# Designing a minibinder against a nucleotidyltransferase domain-containing protein

The target is a nucleotidyltransferase domain-containing protein from uncultured Adlercreutzia sp.

Target sequence: MAKIEKRYPLSLSDEYLDRVIDSIVGAVDTEQIYVFGSYARGEETPASDLDLYVVTDDDRGRFKCMDDIAWALMWMDMPKDVLANTVEEFNTRRKTLSAVESMVDREGVLLYG

Starting binder sequence: SSEELREAMRGFINLLRRYRERGDLDPEKMLERAKEVMRKQGFSEEDVEEFERKMKEVIAELQ

The predicted pose of the binder on its target:
Amino acid sequence: MAKIEKRYPLSLSDEYLDRVIDSIVGAVDTEQIYVFGSYARGEETPASDLDLYVVTDDDRGRFKCMDDIAWALMWMDMPKDVLANTVEEFNTRRKTLSAVESMVDREGVLLYG
Amino acid sequence: SSEELREAMRGFINLLRRYRERGDLDPEKMLERAKEVMRKQGFSEEDVEEFERKMKEVIAELQ
Repeated sequence: MAKIEKRYPLSLSDEYLDRVIDSIVGAVDTEQIYVFGSYARGEETPASDLDLYVVTDDDRGRFKCMDDIAWALMWMDMPKDVLANTVEEFNTRRKTLSAVESMVDREGVLLYG
Repeated sequence: SSEELREAMRGFINLLRRYRERGDLDPEKMLERAKEVMRKQGFSEEDVEEFERKMKEVIAELQ
């Protein structure tokens, strides 16, 4: 008997995660999307945010990208938090222990890219 | 569904609050953008009309 593995090792359905991915990719020029934090660790509660990190070289700038992604995800029926940065900044900051990017590098679940 | 509609309303209210705190509140423009997002996500025109009706009440109270 074969056990069907989820495409993503997360407690959310593949369909829901695909919708999240499509919303983000449709909003900004997206290189990668990670889930991090409690959802990535399997420690989430109903009150937990879905923590998303988006790697994007879209030239509108990181804060405009975060804003436009927040708009694209307005439909979501759960708490979420969205961070974004460029490929260069992600690669630099993932080496810095105090940076959130090091947490993403260590525990993040890759959704896209 | 009516739960999904209520969640979208909460999401929009959060965006209104964030923009107001930034000094960047433009409720008419934001409302039209929210309707566009809802249509992309498959909400019916009936749901979009109900959303608009309710959110206009919220916008009026912010001012």

All structures and binding effects described here come from computational prediction, not from laboratory measurement.

## Trial 1: A to F at position 8, P to G at position 27

The binder's A8, in helix 1, grazes target M74, while P27, in helix 2, makes no lasting contact. Changing both is predicted to bind far worse. F8 packs on M74, but the binder shifts, and its A34 and V37 lose that methionine. The ring may be displacing better packing, though the glycine could also contribute.

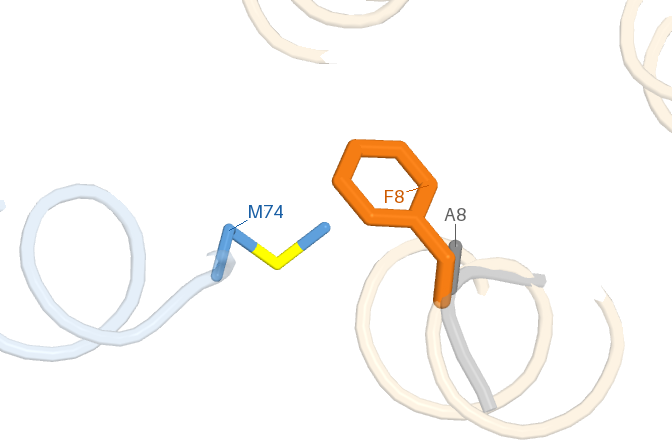
A to F at position 8 beside target M74, with the old binder overlaid on the new pose (old side chain gray, new orange, target blue). Only one of the repeated predictions is pictured each time, with dashes for its possible hydrogen bonds; the text goes by what most predictions agree on, which may be fewer bonds.

## Trial 2: R to N at position 33, Q to L at position 41

In binder helix 2, R33 forms a salt bridge with target D68 and packs on W71, despite the like charge of K64 nearby. Q41 hydrogen-bonds to target R19 and S23 and packs on R19 and W75. The pair ranks far worse. No reliable binding pose emerges, and the loss cannot be assigned to either change.

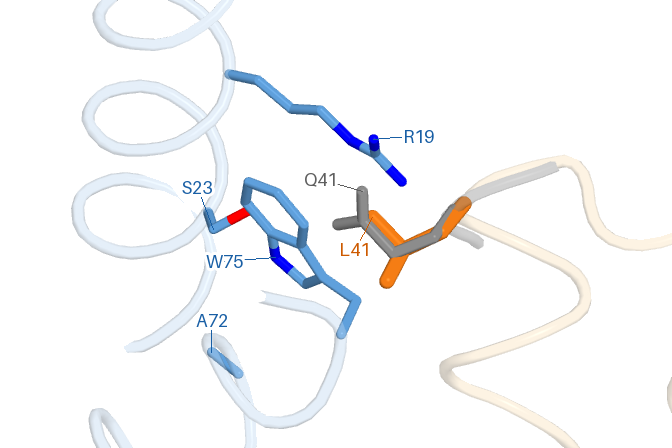
Q to L at position 41, overlaid on the earlier pose, with target R19, S23, A72 and W75.

## Trial 3: F to L at position 51

F51, in binder helix 3, only brushes target M74. Leucine is predicted to be tolerated, without improving on the parent sequence. It makes no steady contact, suggesting that the ring contributes little in this design.

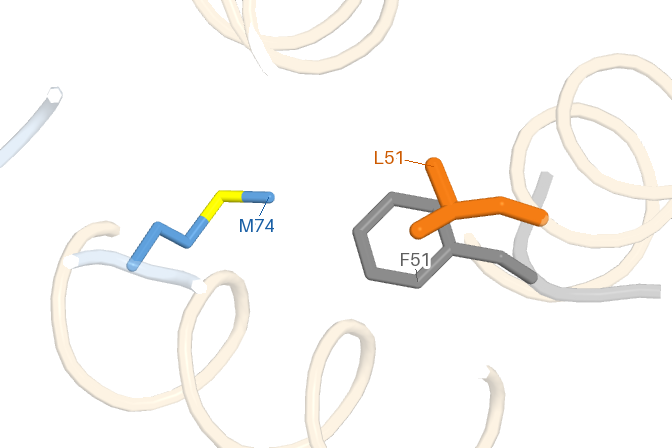
F to L at position 51, with target M74.

## Trial 4: E to G at position 4, Q to E at position 41

Binder E4, in helix 1, lightly touches target R19, to which Q41 hydrogen-bonds. The variant is predicted to bind more weakly. G4 is out of contact, while E41 forms a salt bridge with R19 and keeps W75 but loses S23. The new charge pair may not repay the lost hydrogen bonds, or glycine may loosen the helix.

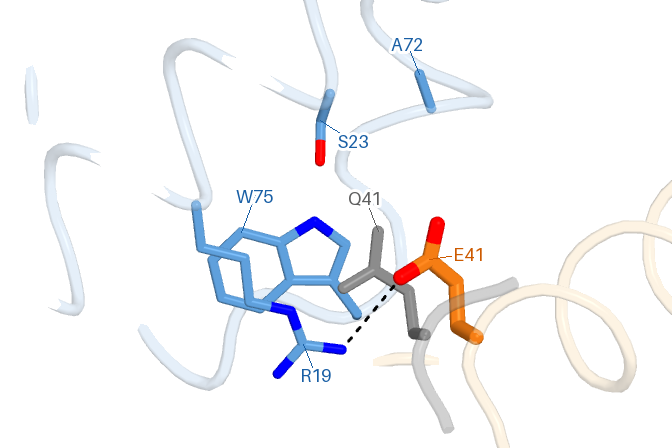
Q to E at position 41, with target R19, S23, A72 and W75.

## Trial 5: Y to L at position 19, A to I at position 34

The binder's Y19, in helix 1, hydrogen-bonds to target D67 and W71 and packs on W71. A34, in helix 2, rests against target M74. Together the changes are predicted to be severely damaging, and the complex cannot be placed with confidence. Leucine cannot replace the tyrosine's hydrogen bonds, and isoleucine may crowd M74.

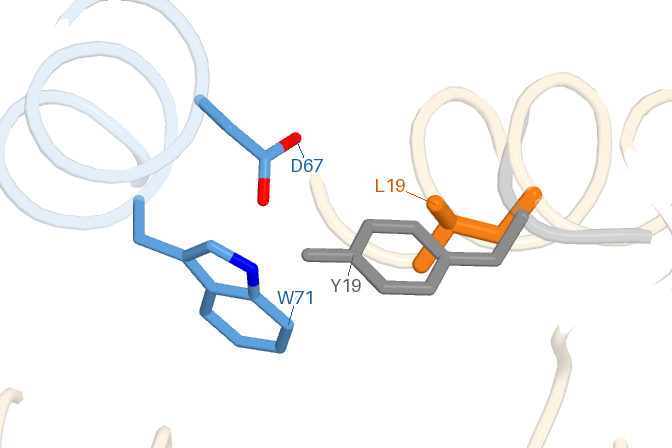
Y to L at position 19, overlaid on the earlier pose, with target D67 and W71.

## Trial 6: M to L at position 30

M30, in binder helix 2, packs on target W71. With leucine, the design ranks far worse. L30 still meets W71, but contacts rearrange elsewhere: binder Q41 trades its side-chain hydrogen bonds to target R19 and S23 for one to the A72 backbone. Branched leucine perhaps fits the tryptophan less well than flexible methionine, although the local contact does not explain so large a loss.

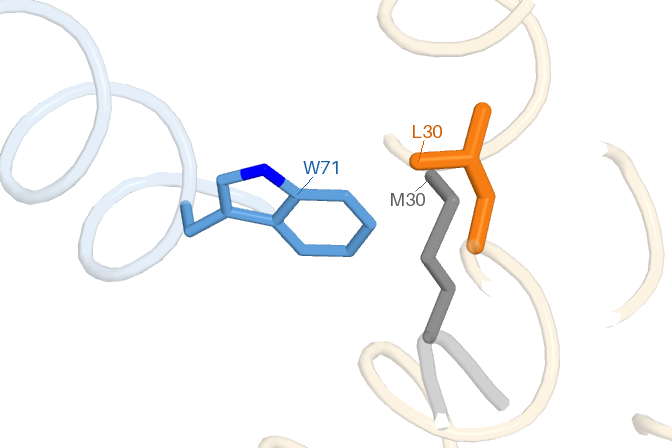
M to L at position 30, with target W71.

## Trial 7: R to F at position 18, A to G at position 34

Binder R18, in helix 1, skims target D67 and A70, and A34 packs on M74. This combination is predicted to bind much more weakly. F18 makes no stable contact, and G34 only grazes W71 and M74. Hydrogen bonds also disappear between binder Y19 and target W71, and between binder Q41 and target S23. The binder may be seated less well, through either change or both.

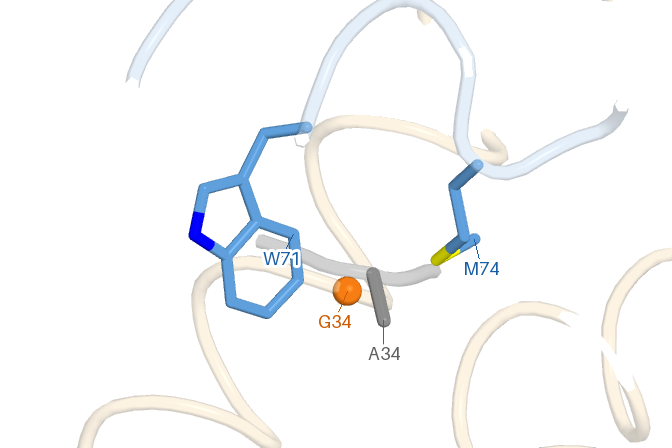
A to G at position 34, with target W71 and M74.

## Trial 8: E to Q at position 7, Q to M at position 41

E7, in binder helix 1, lies against target D77, while Q41 bonds to target R19 and S23. The result ranks worse than the parent sequence. Q7 stays on D77, and binder R10 gains a salt bridge there, but M41 keeps only the packing on W75. Methionine may offer too little in exchange for the hydrogen bonds, though its effect is not isolated.

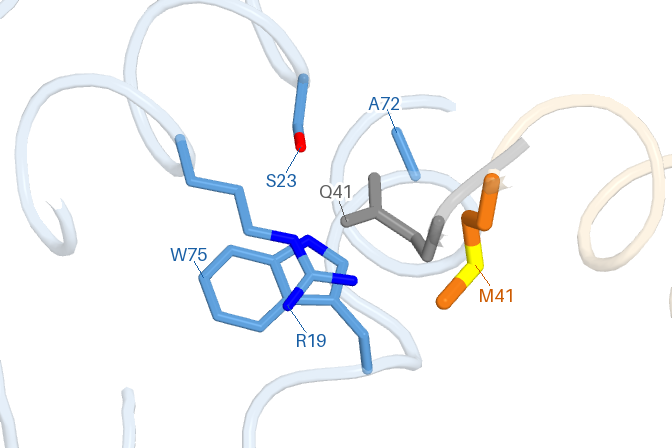
Q to M at position 41, with target R19, S23, A72 and W75.

## Trial 9: Y to Q at position 19

Binder Y19 links target D67 and W71. Glutamine in its place is predicted to bind far worse. Q19 holds neither partner, binder F12 and L15 lose target M74, and binder R22 loses its salt bridge to D67. Being polar is apparently not enough: the tyrosine's reach and rigidity may help position the whole helix.

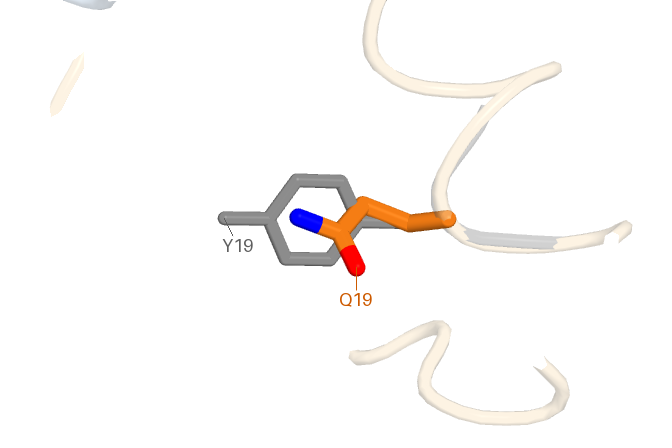
Y to Q at position 19, with the old binder overlaid on the new pose and no target residue near enough to draw.

## Trial 10: A to G at position 34, Q to L at position 41

In binder helix 2, A34 touches target M74, and Q41 contacts target R19, S23 and W75. The pair is predicted to bind more tightly and becomes the new parent sequence. G34 lightly touches W71 and M74, and L41 packs on W75. Binder L15 gains target A70, and binder R10 pairs with D77, although E7 now sits close to that like charge.

Glycine may make room for the binder to settle while leucine supplies a nonpolar partner for the tryptophan. Both changes appeared earlier in pairs that ranked far worse, so their value may depend on each other, or their earlier partners may have done the damage.

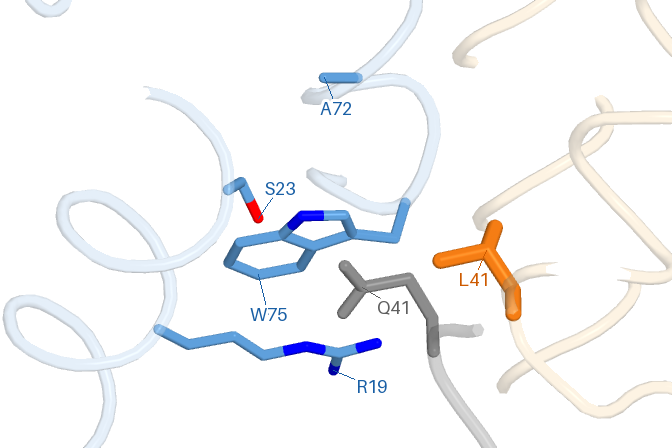
Q to L at position 41, with target R19, S23, A72 and W75.

## Trial 11: E to N at position 7

Binder E7 packs against target D77, putting negative charges side by side. Asparagine is predicted to be advantageous and is carried forward into the parent sequence. N7 keeps the packing, and binder Y19 now also packs on target D67, although the salt bridge from R10 is lost. Relief of charge repulsion is the likely benefit. Q7 was neutral too, but came with another change in a different parent sequence.

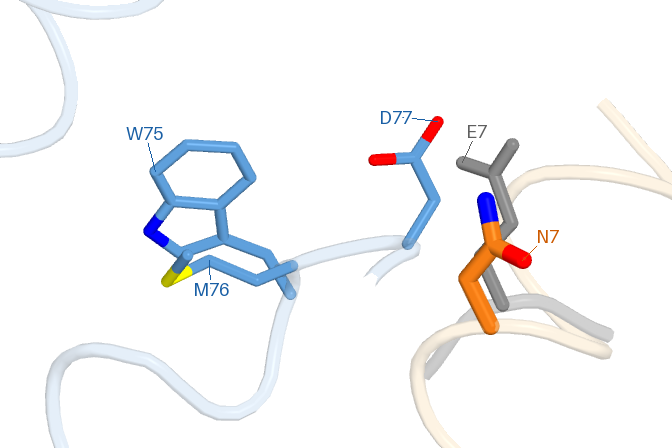
E to N at position 7, with target W75, M76 and D77.

## Trial 12: R to L at position 17, S to P at position 44

Neither binder R17, in helix 1, nor S44, in a loop, has a lasting target contact. The variant ranks about the same and is not kept. The new residues also stay clear of the target, which probably explains the small effect, even though binder Y19 loses its packing on D67.

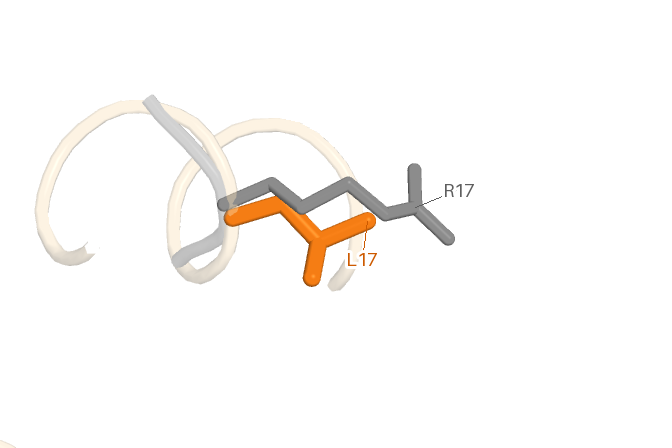
R to L at position 17, with no target residue near enough to draw.

## Trial 13: A to F at position 8

Binder A8 sits at the edge of target M74. Phenylalanine, this time alone, is predicted to be strongly damaging. F8 packs on M74, but binder F12 and V37 lose it, and Y19 loses its hydrogen bond to target D67. As in trial 1, the ring seems to gain its contact at the expense of existing ones.

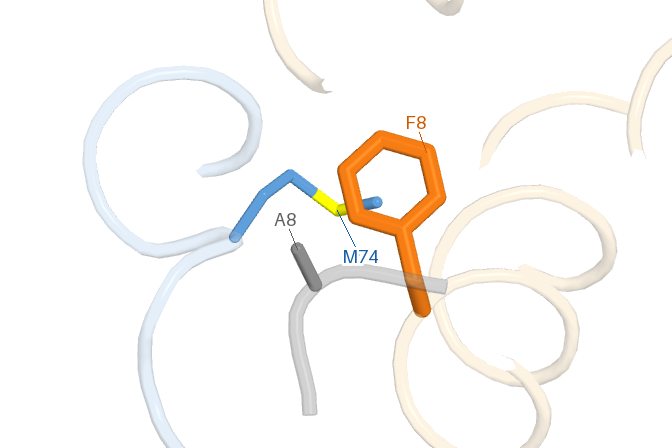
A to F at position 8, with target M74.

## Trial 14: A to F at position 8, G to N at position 11

A8 and G11, in binder helix 1, both make only glancing contact with target M74. Predicted binding is essentially unchanged, and the parent sequence stays. Both new residues pack on M74, while binder L15, V37 and M38 lose it. N11 also hydrogen-bonds to target K80 and the backbone of M74 and M76. Since F8 alone ranks far worse, N11 compensates for it, plausibly through these bonds.

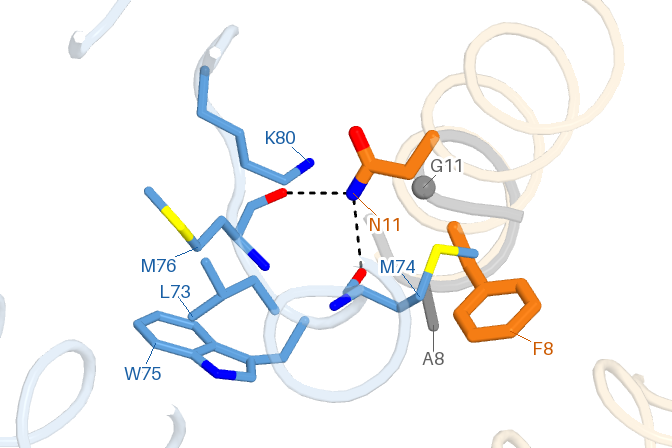
G to N at position 11 and A to F at position 8, with target L73, M74, W75, M76 and K80.

## Trial 15: Y to L at position 19

Binder Y19 hydrogen-bonds to target D67 and W71 and packs on D67. Leucine alone ranks far worse. L19 hardly reaches D67, and binder M38 and F51 lose target M74. A short nonpolar side chain apparently cannot hold this polar site, which may also account for trial 5.

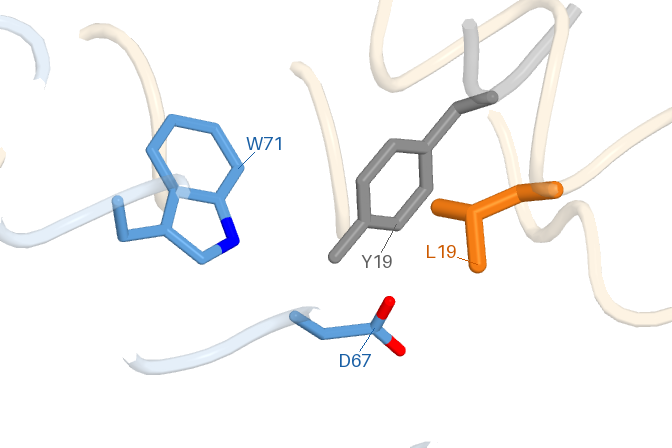
Y to L at position 19, with target D67 and W71.

## Trial 16: R to M at position 18, Y to R at position 19

Binder R18 has no steady contact in this parent sequence, whereas Y19 bonds to target D67 and W71. Much weaker binding is predicted for the pair. M18 stays out of contact, and the binder's new R19 forms a salt bridge with D67 but misses W71. M18 may contribute, but the result fits a need to engage both target residues at once.

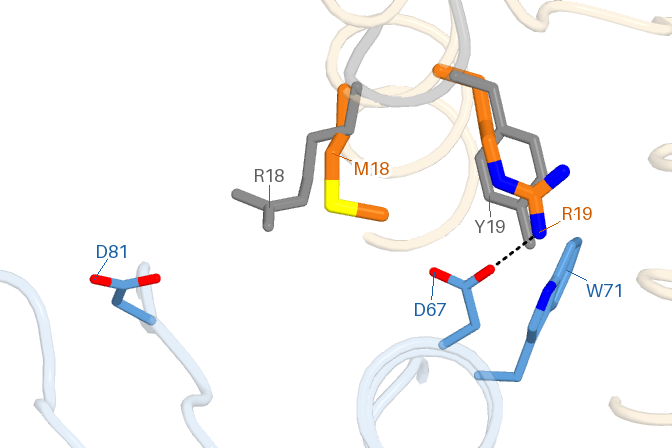
Y to R at position 19 and R to M at position 18, with target D67, W71 and D81.

## Trial 17: A to M at position 8, L to F at position 41

Binder A8 grazes target M74, and L41 packs on W75. Enlarging both is predicted to bind worse. M8 reaches M74 and W75, and F41 stays on W75, but binder M38 loses M74. Either larger side chain may be crowding this patch.

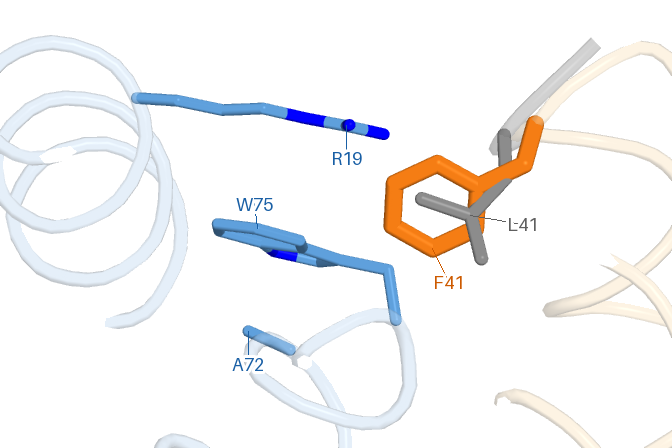
L to F at position 41, with target R19, A72 and W75.

## Trial 18: L to F at position 15

L15, in binder helix 1, nestles among target A70, W71 and M74. Phenylalanine ranks far worse. No trustworthy pose is found, so its contacts are unknown, but the ring is probably too large for this space.

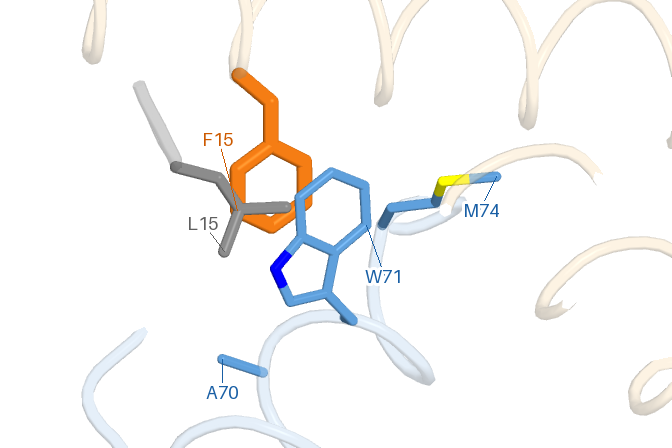
L to F at position 15, with target A70, W71 and M74.

## Trial 19: L to K at position 15

Binder L15 makes nonpolar contacts with target A70, W71 and M74. A lysine here is predicted to be severely damaging. Again the pose is uncertain. Burying a charge against these side chains would likely be costly, even with target D67 nearby.

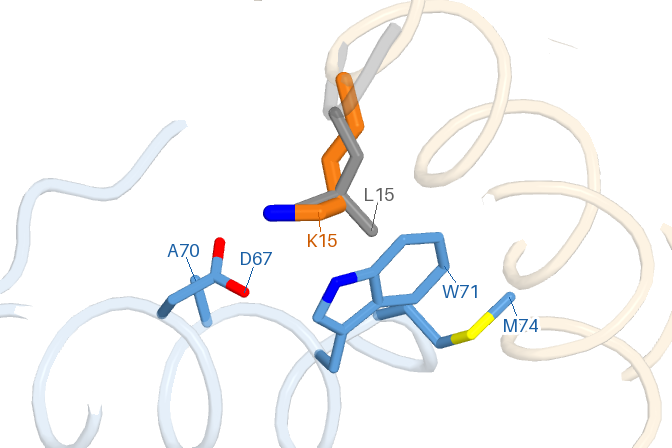
L to K at position 15, with target D67, A70, W71 and M74.

## The final design

The best design is the parent sequence from trial 11, carrying E to N at position 7, A to G at position 34 and Q to L at position 41. It is predicted to bind far better than the start, with a confidently modelled interface.

Final binder sequence: SSEELRNAMRGFINLLRRYRERGDLDPEKMLERGKEVMRKLGFSEEDVEEFERKMKEVIAELQ

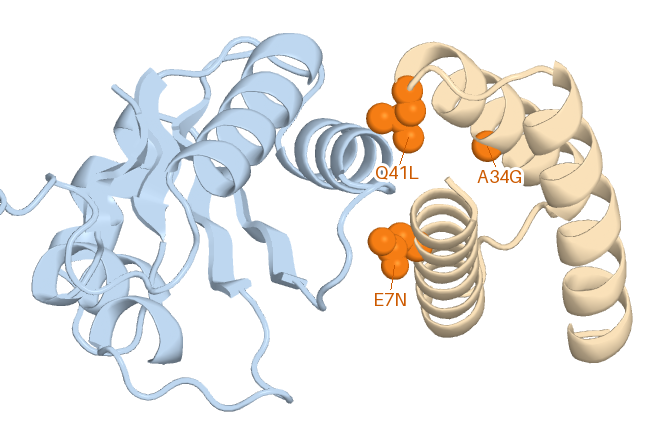
The final complex, with the target pale blue, the binder pale orange and the changed side chains as orange spheres.

## What this target wants from a binder

The predictions favor close nonpolar packing around target W71 and M74. Binder F12 and L15 touch both, M30 covers W71, and V37, M38 and F51 meet M74. Fit matters as well as hydrophobicity: position 15 prefers leucine to a ring or a charge, and position 30 prefers methionine to leucine. Leucine at position 41, against target W75, is favored together with glycine at position 34.

Along the acidic edge, the predictions favor tyrosine at binder position 19, bonding to both target D67 and W71, and every variant that replaces it ranks far worse. Binder R22 and R33 pair with target D67 and D68, though neither is tested alone. Beside target D77, position 7 does better with neutral asparagine than with glutamate.

The predictions argue against bulk at position 8, unless it is offset as it is by N11, and against counting a new contact as a gain before checking which existing ones it displaces.